# Nanobody design against a Luteimonas helix-turn-helix protein

A tryptophan marks the binding site on this Luteimonas helix-turn-helix protein. It sits in a loop, with helices nearby that supply two isoleucines and several charged side chains. The binder is a 125-residue nanobody, numbered sequentially along its chain rather than by an antibody scheme. All structures here are models, so every effect on binding is a prediction, not a measurement.

Target sequence: MSIWATIVCDLEGQGWSLTELGKAIGLSPQAVSDIKQGRTKAPSGMAAVRLHEIHQRIVQPAANDDTAPTEGEGTGNG

Starting nanobody: QVQLVESGGGSVQAGGSLRLSCAASGKTSSIGTMGWFRQAPGKEREGVAALNTDDGETYYADSVKGRFTVSLDNAKNTVYLQMNSLKPEDTALYYCAAAKYFLSERIWTRLYDYWGQGTQVTVSA

Backbone model:
Amino acid sequence: MSIWATIVCDLEGQGWSLTELGKAIGLSPQAVSDIKQGRTKAPSGMAAVRLHEIHQRIVQPAANDDTAPTEGEGTGNG
Amino acid sequence: QVQLVESGGGSVQAGGSLRLSCAASGKTSSIGTMGWFRQAPGKEREGVAALNTDDGETYYADSVKGRFTVSLDNAKNTVYLQMNSLKPEDTALYYCAAAKYFLSERIWTRLYDYWGQGTQVTVSA
Repeated sequence: MSIWATIVCDLEGQGWSLTELGKAIGLSPQAVSDIKQGRTKAPSGMAAVRLHEIHQRIVQPAANDDTAPTEGEGTGNG
Repeated sequence: QVQLVESGGGSVQAGGSLRLSCAASGKTSSIGTMGWFRQAPGKEREGVAALNTDDGETYYADSVKGRFTVSLDNAKNTVYLQMNSLKPEDTALYYCAAAKYFLSERIWTRLYDYWGQGTQVTVSA
């Protein structure tokens, strides 16, 4: 399974649909399915950046955050 | 970057209404979704409502459906939260937040990069 297919599968495991993911990264649900199934090796430039970033934030924060499960970090500017 | 400023908070009796405003400034063209979150004392921050700026789709927490309405004024880069039929349980610090992604189907808190300072809503019985 390619790194990109793995990323899509990981996000589905977190509750993302292919439609939701497509909207977020700028691809059709079919194009996301093609990545998942290995018919497309990699998404296009900006879609790849977005897909990787979403994966980092949704799937990997537990691996980088061993402290108590707290939310509310990052009050915005202001 | 993006700055968010909330206003419209205050005290109201149960059954009353309030309208919160969130004005966005800076690189507002980068905003894909605007959201409202709240945190009551001793509780985790929770998503309340969100609006996708591309298609205008809106999403609500079950606890507020039918009572709260999120809307957008593109000309002012301002999102509103109309809160009707307020209950004491709605008492919280309400935050406006923005994400660069066009989000749908649910509120993904960890994808929101920009946050306001919050505005207090207090609903007395």

In the starting model, the binder's CDR3 loop covers target Trp16, Ile54 and Ile58 and forms salt bridges with target Glu53 and Arg57. From CDR2, binder Asp55 and Glu57 pair with target Lys23. Each round makes replacements in the nanobody and is compared with the parent sequence, the best design up to that point.

## Round 1

The first replacements are Tyr101→Phe + Phe102→Ile, both in CDR3. Tyr101 rests on target Ala24, Arg50 and Ile54 and hydrogen-bonds to Glu53, while Phe102 only grazes target Lys23 and Ala24.

The variant is expected to be a stronger binder and becomes the parent sequence. Phe101 lies against target Arg50, Glu53 and Ile54, Ile102 stays peripheral, and a shift in pose lets binder Arg106 hydrogen-bond to the backbone of target Gly15. A nonpolar ring may suit Ile54 and the carbon portions of its charged neighbours, though neither replacement can be credited alone.

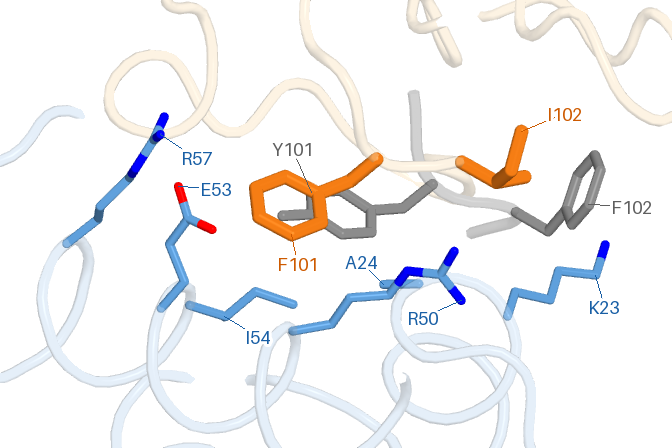
Tyr101→Phe + Phe102→Ile near target Ala24, Arg50, Glu53 and Ile54, with old side chains gray, new ones orange and target residues blue. These views use one predicted model apiece and draw its polar contacts as dashes; the description keeps to bonds found in a majority of the models.

## Round 2

Next comes Phe101→Tyr + Ile102→Pro + Glu105→Pro. Phe101 has its new contacts and Ile102 skims target Lys23 and Ala24. Glu105 hydrogen-bonds to target Ser17 and lies against Glu20, a like charge.

A much weaker binder is expected, and no reliable pose emerges. Two prolines could distort CDR3, since proline restricts the backbone and lacks an amide hydrogen.

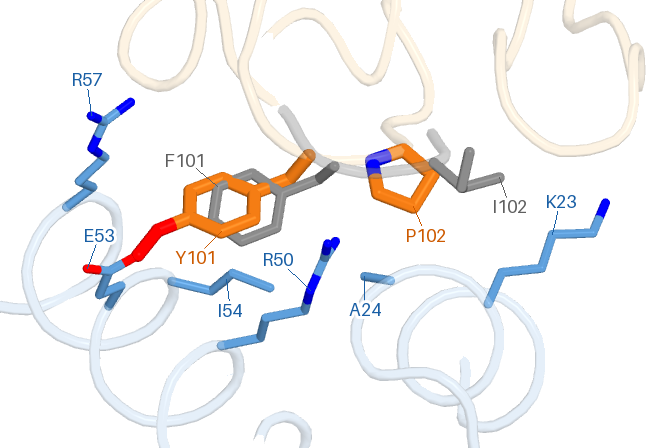
Phe101→Tyr + Ile102→Pro beside target Lys23, Ala24, Arg50 and Ile54.

## Round 3

Glu105→Leu removes the acid that sits close to target Glu20 and hydrogen-bonds to Ser17.

This variant is expected to be a far weaker binder, with no dependable placement on the target. Leucine ends the charge repulsion but cannot hydrogen-bond through its side chain, which suggests that this spot needs a polar partner.

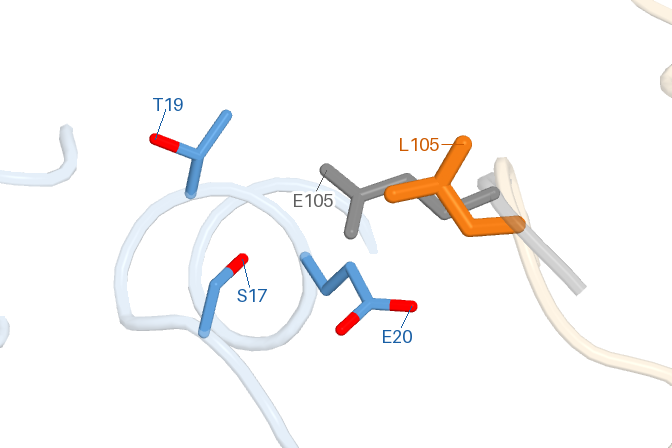
Glu105→Leu next to target Ser17, Thr19 and Glu20.

## Round 4

Tyr59→Asp changes a CDR2 residue that only brushes Thr75, Gly76 and Asn77 in the target's tail.

The expectation is a much weaker binder, and the model settles on no clear pose. Such faint contacts do not explain the loss.

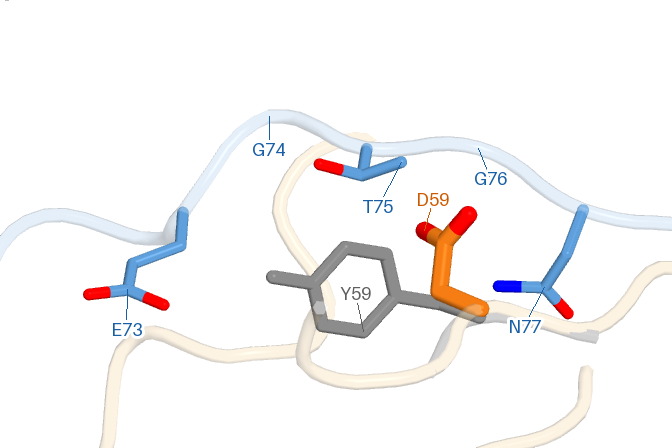
Tyr59→Asp near target Thr75, Gly76 and Asn77, with the variant laid onto the earlier pose.

## Round 5

This round combines Ser29→Asp + Glu105→Leu + Ile107→Met. Ser29 in CDR1 and Ile107 in CDR3 have no consistent target contact, and Glu105 faces target Ser17 and Glu20.

The combination is expected to be a far weaker binder and cannot be placed with confidence. Leu105 alone did the same, so the other replacements offer no evident rescue.

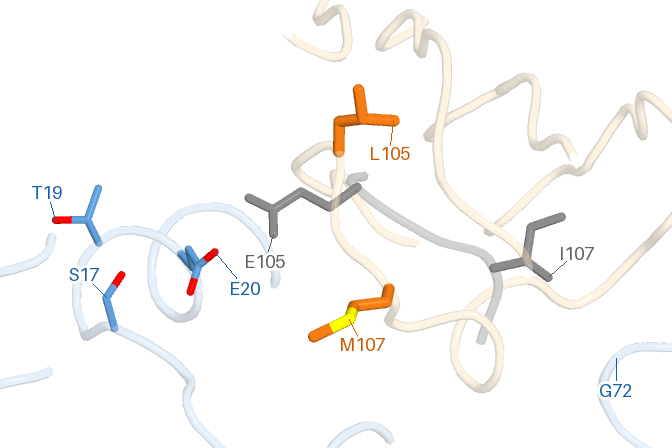
Glu105→Leu + Ile107→Met with target Ser17, Glu20 and Gly72.

## Round 6

In Thr58→Ile + Arg106→Asn + Tyr112→Lys, the best-connected old residue is Arg106, which bonds to the backbone of target Gly15 and pairs with Glu20. Thr58 makes no lasting contact, and Tyr112 grazes target Arg57.

A far weaker binder is expected, without a trustworthy pose. Asparagine lacks arginine's reach and charge, and Lys112 may repel target Arg57, but these effects cannot be separated.

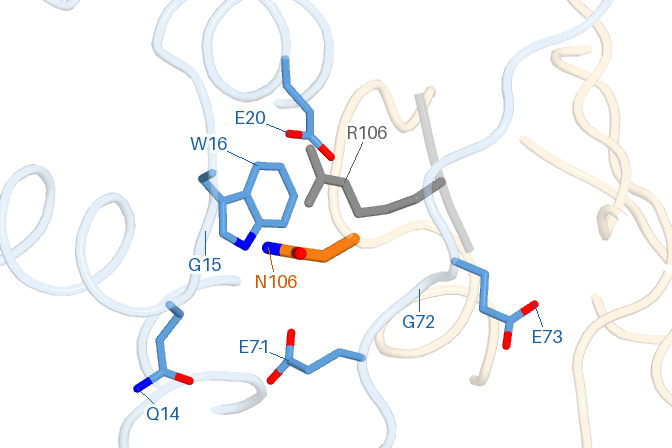
Arg106→Asn near target Gly15, Trp16 and Glu20, with the variant laid onto the earlier pose.

## Round 7

Thr58→Arg + Leu103→Tyr + Arg106→Thr also alters the arginine that engages target Gly15 and Glu20. Leu103 lightly touches target Trp16 and Ala24, while Thr58 has no regular partner.

This design too is expected to be a much weaker binder, its pose unresolved. Losing Arg106 is a plausible shared cause with round 6, although Tyr103 could also crowd the interface.

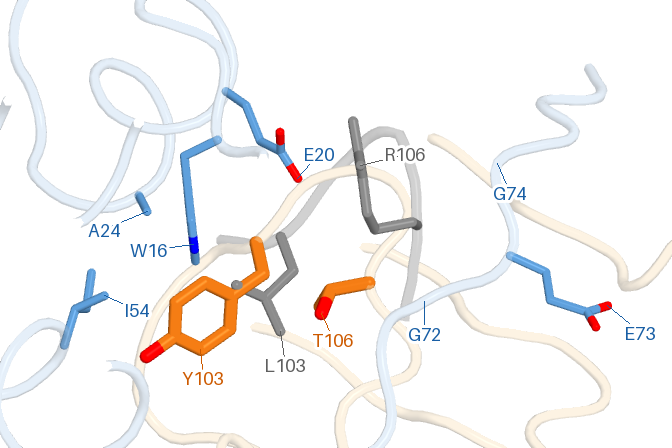
Arg106→Thr + Leu103→Tyr near target Trp16, Glu20 and Ala24, with the variant laid onto the earlier pose.

## Round 8

Leu111→Tyr changes a CDR3 residue nestled among target Trp16, Ile54, Arg57 and Ile58, with a backbone hydrogen bond to Arg57.

The replacement is expected to give a far weaker binder, and no convincing pose remains. A rigid ring with a hydroxyl probably fits poorly in the largely nonpolar space that leucine fills.

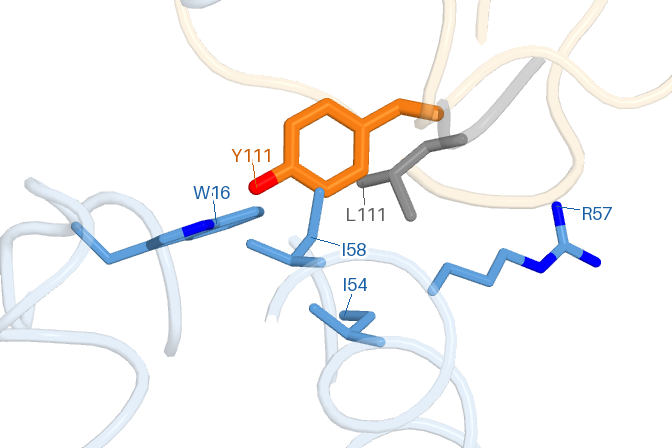
Leu111→Tyr among target Trp16, Ile54, Arg57 and Ile58.

## Round 9

The replacements are Ile102→Ser + Glu105→Arg + Ile107→Phe. Ile102 skims target Lys23 and Ala24, Glu105 meets target Ser17 and Glu20, and Ile107 has no steady partner.

A stronger binder is expected, and all three pass into the parent sequence. In a shifted pose, Arg105 forms salt bridges with target Glu20 and Glu71. Ser102 rests on target Lys23 and makes a backbone-to-backbone hydrogen bond with Ala24, while Phe107 both touches and backbone-bonds to target Thr70. Turning repulsion into attraction at Glu20 is a likely contributor, though no variant isolates it.

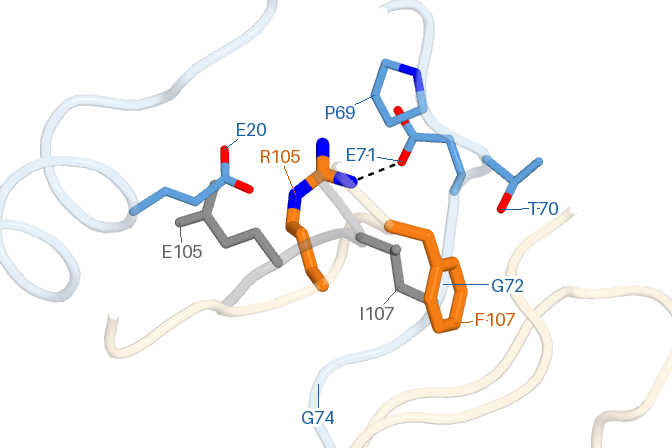
Glu105→Arg + Ile107→Phe near target Glu20, Thr70 and Glu71, with the old binder laid onto the new pose.

## Round 10

Trp108→Tyr replaces a broad CDR3 ring that spans target Gln14, Trp16, Ile58 and Pro69.

The result is expected to be a much weaker binder. As the pose shifts, Tyr108 keeps target Trp16 and Ile58 and hydrogen-bonds to the Gln14 backbone, but no longer packs against Gln14 or Pro69. The new bond apparently cannot make up for a smaller ring.

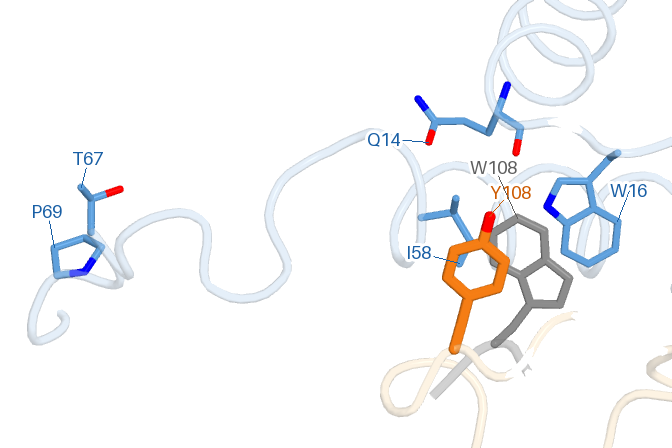
Trp108→Tyr with target Gln14, Trp16, Ile58 and Pro69.

## Round 11

Glu57→Arg + Leu103→Gly alters a salt-bridge partner of target Lys23 and a residue in light contact with target Trp16 and Ala24.

Together they are expected to make a far weaker binder, with no well-defined pose. The new arginine would face a like charge, and glycine may loosen CDR3. Either could be responsible.

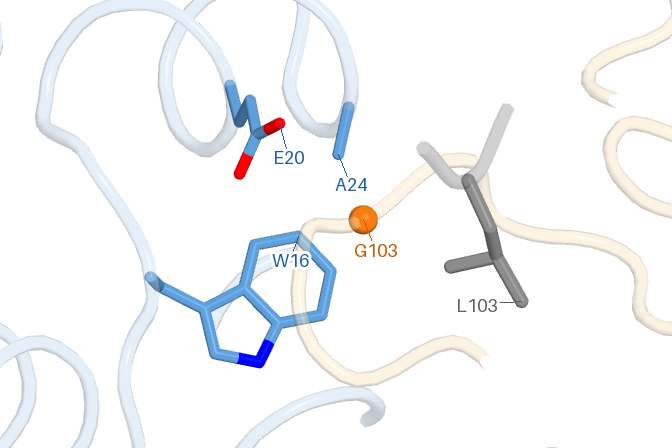
Leu103→Gly near target Trp16, Glu20 and Ala24.

## Round 12

This round tries Ser102→Pro + Phe107→Thr + Arg110→Lys. Ser102 engages target Lys23 and Ala24, and Phe107 holds target Thr70. Arg110 lies along target Arg57, Pro61 and Thr67, with a backbone hydrogen bond to Arg57.

A much weaker binder is expected. The pose shifts, leaving Pro102 only resting on target Ala24, Thr107 without steady contact and Lys110 with just the backbone bond. Thinner contact at all three positions probably accounts for the decline.

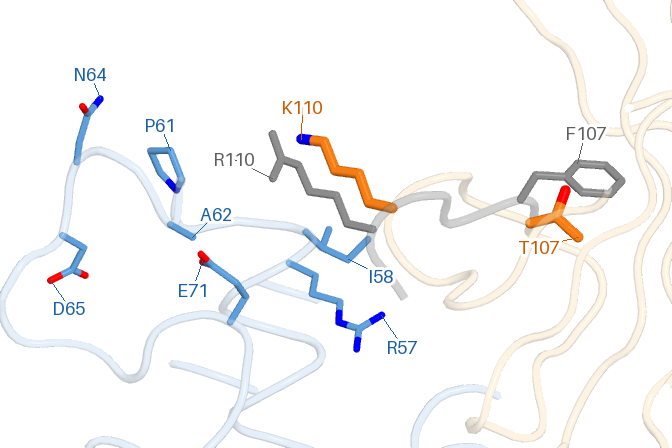
Arg110→Lys + Phe107→Thr near target Arg57, Pro61 and Glu71.

## Round 13

Ala99→Ser adds a hydroxyl at the start of CDR3, where alanine has no consistent contact with the target.

The variant is expected to be a stronger binder and takes over as the parent sequence. Ser99 makes no steady contact either, so the interface does not explain the gain. An effect on loop shape is possible.

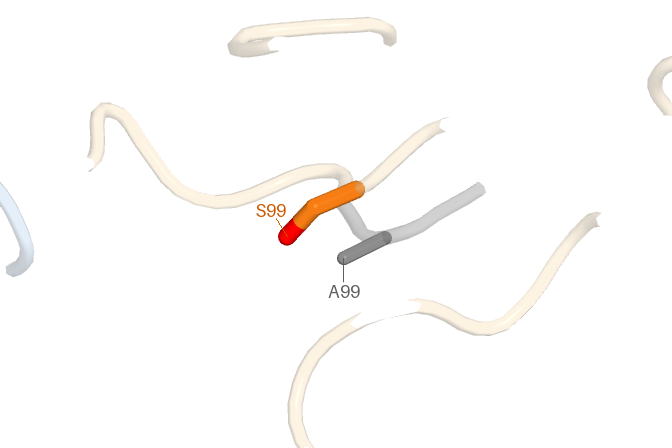
Ala99→Ser, with no target residue close enough to be drawn.

## Round 14

Leu111→Met + Tyr112→Val changes two CDR3 neighbours. Leu111 contacts target Trp16, Ile54, Arg57 and Ile58, whereas Tyr112 just reaches Arg57.

The pair is expected to yield a far weaker binder. In a different pose, Met111 loses target Trp16 but keeps the other three, and Val112 makes a backbone hydrogen bond to target Arg57. Methionine may fill the space less snugly than branched leucine, though valine could share the blame.

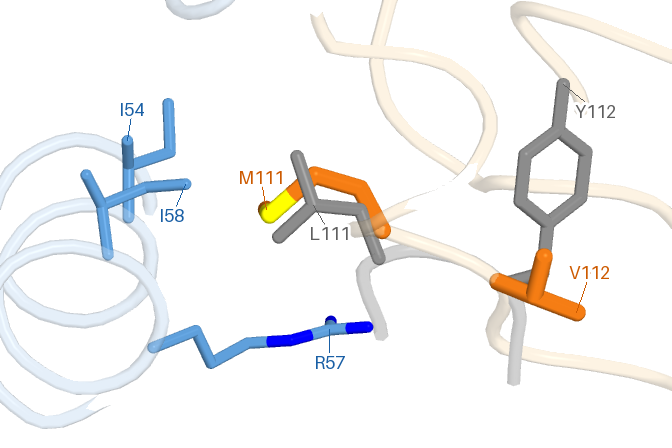
Leu111→Met + Tyr112→Val by target Ile54, Arg57 and Ile58, with the old binder laid onto the new pose.

## Round 15

Tyr112→Val now appears alone, at the residue that grazes target Arg57.

It is expected to be a weaker binder, though less so than round 14, which suggests that Met111 carries its own cost. Val112 backbone-bonds to target Arg57, and in the shifted pose binder Ser104 gains target Glu20 and binder Phe107 gains target Gly15. However, binder Arg105 loses its salt bridge to Glu20, and binder Trp108 loses both target Trp16 and Glu20. Tyr112 may hold CDR3 in position.

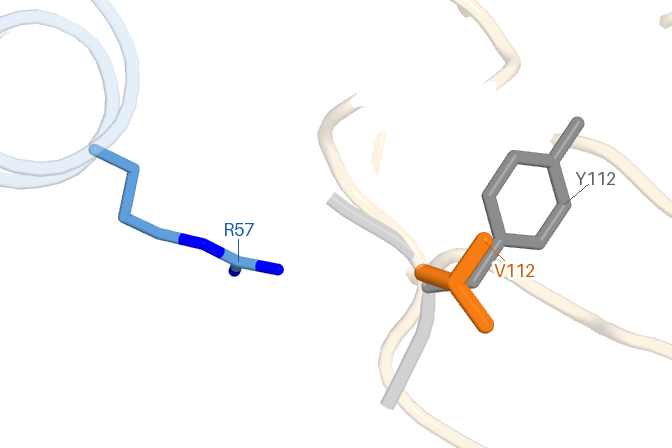
Tyr112→Val beside target Arg57, with the old binder laid onto the new pose.

## Round 16

The next set is Phe101→Tyr + Ser102→Pro + Ser104→Thr. Phe101 covers target Arg50, Glu53 and Ile54, Ser102 rests on target Lys23, and Ser104 skims target Glu20 and Lys23.

The expectation is a far weaker binder. Tyr101 hydrogen-bonds to target Glu53 but packs only against Ile54, Pro102 moves to target Ala24, and Thr104 meets target Glu20. The pose shifts, and binder Arg110 loses its backbone bond to target Arg57. Every variant with Pro102 has fared badly, making it a suspect, but it is never tested alone.

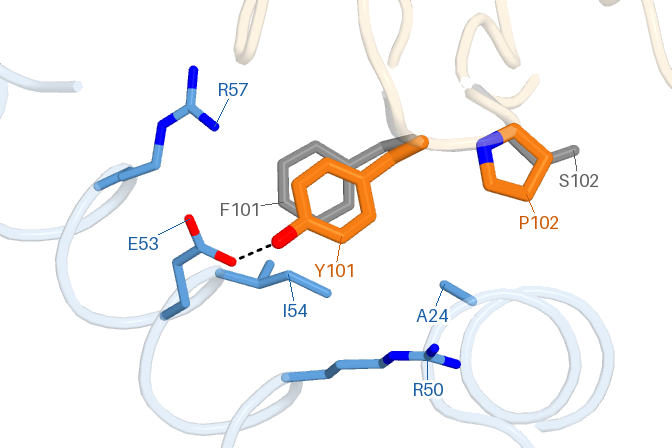
Phe101→Tyr + Ser102→Pro near target Ala24, Glu53 and Ile54, with the old binder laid onto the new pose.

## Round 17

Asn52→Ala + Tyr112→Val changes two peripheral residues, Asn52 in CDR2 beside target Lys23 and Tyr112 beside target Arg57.

This pairing is expected to be a much weaker binder. Ala52 stays marginal, and Val112 again backbone-bonds to target Arg57. The shifted pose adds polar contacts from binder Asp54 and Ser102 to target Lys23, and from binder Ser104 to target Glu20, but repeats the Arg105 and Trp108 losses of round 15. The steeper decline hints that Asn52 helps, for reasons its faint contact does not reveal.

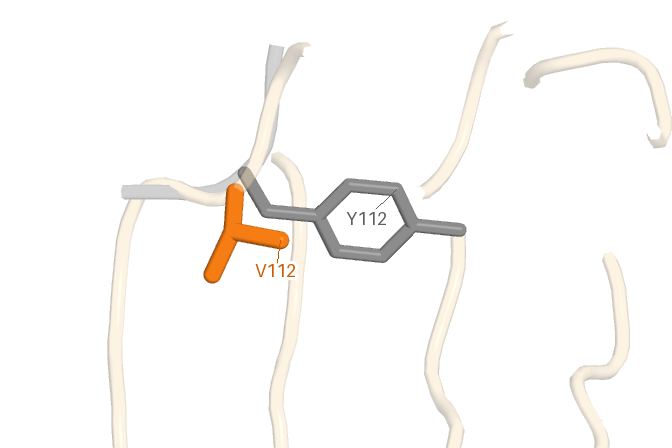
Tyr112→Val, with no target residue close enough to be drawn.

## Round 18

Tyr112→Asn puts a small polar side chain where tyrosine brushes target Arg57.

A far weaker binder is expected. Asn112 backbone-bonds to target Arg57 and the pose shifts, bringing binder Ser104 onto target Glu20 and binder Phe107 onto target Trp16 and Glu20. The same Arg105 and Trp108 contacts disappear. Since valine and asparagine cause matching losses, the tyrosine ring probably supports the loop.

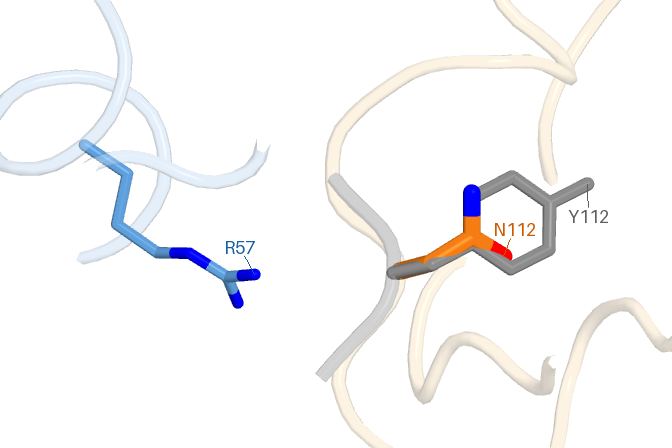
Tyr112→Asn beside target Arg57, with the old binder laid onto the new pose.

## Round 19

Arg106→Phe + Trp108→Val + Thr109→Leu rewrites the middle of CDR3. Arg106 bonds to the backbone of target Gly15, Trp108 covers target Trp16 and Ile58 and hydrogen-bonds to Glu20, and Thr109 has no regular partner.

The variant is expected to be a weaker binder. Phe106 and Leu109 make no lasting contact, and Val108 hardly reaches target Trp16 and Ile58. In the shifted pose binder Arg105 settles onto target Trp16 and Glu20, perhaps offsetting part of the loss.

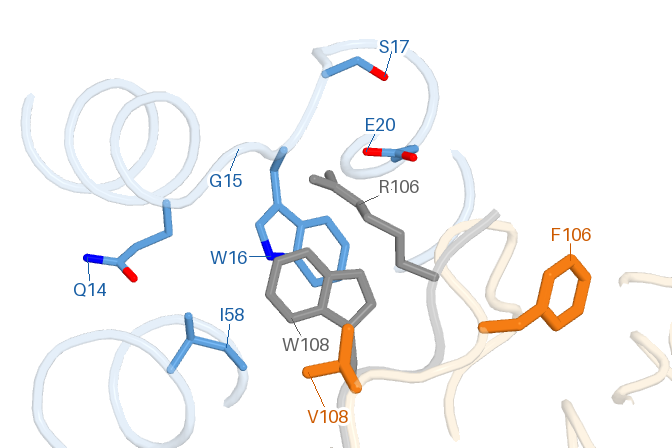
Trp108→Val + Arg106→Phe near target Gly15, Trp16, Glu20 and Ile58.

## The final design and what the target wants

The best design comes from round 13 and carries Ala99→Ser + Tyr101→Phe + Phe102→Ser + Glu105→Arg + Ile107→Phe. It is expected to be a much stronger binder than the starting nanobody, although confidence in its modelled interface is only moderate.

Final nanobody: QVQLVESGGGSVQAGGSLRLSCAASGKTSSIGTMGWFRQAPGKEREGVAALNTDDGETYYADSVKGRFTVSLDNAKNTVYLQMNSLKPEDTALYYCAASKFSLSRRFWTRLYDYWGQGTQVTVSA

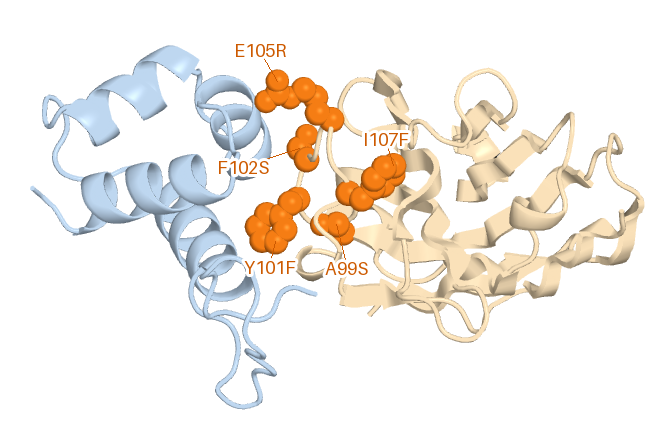
The final complex, with the target pale blue, the binder pale orange and side chains that differ from the start as orange spheres.

The predictions favor closely fitted nonpolar side chains over target Trp16, Ile54 and Ile58. The binder supplies a broad tryptophan at 108, a leucine at 111 and a phenylalanine at 101, with Arg110 lying along target Arg57 and Pro61.

Around that core, the models favor complementary charges and hydrogen bonds. Binder Arg105 meets target Glu20 and Ser17, and binder Arg106 reaches the backbone of target Gly15. Binder Asp55 and Glu57 pair with target Lys23, on which Ser102 also rests. Binder Lys100 and Asp113 pair with target Glu53 and Arg57, respectively.

The predictions also favor keeping binder Tyr59, Ser99 and Tyr112, despite their having little or no target contact. They argue against leucine at 105, a smaller side chain at 108, and tyrosine or probably methionine at 111. Proline at 102, a positive charge at 57 and loss of Arg106 also look unfavorable, though each appears only alongside other replacements.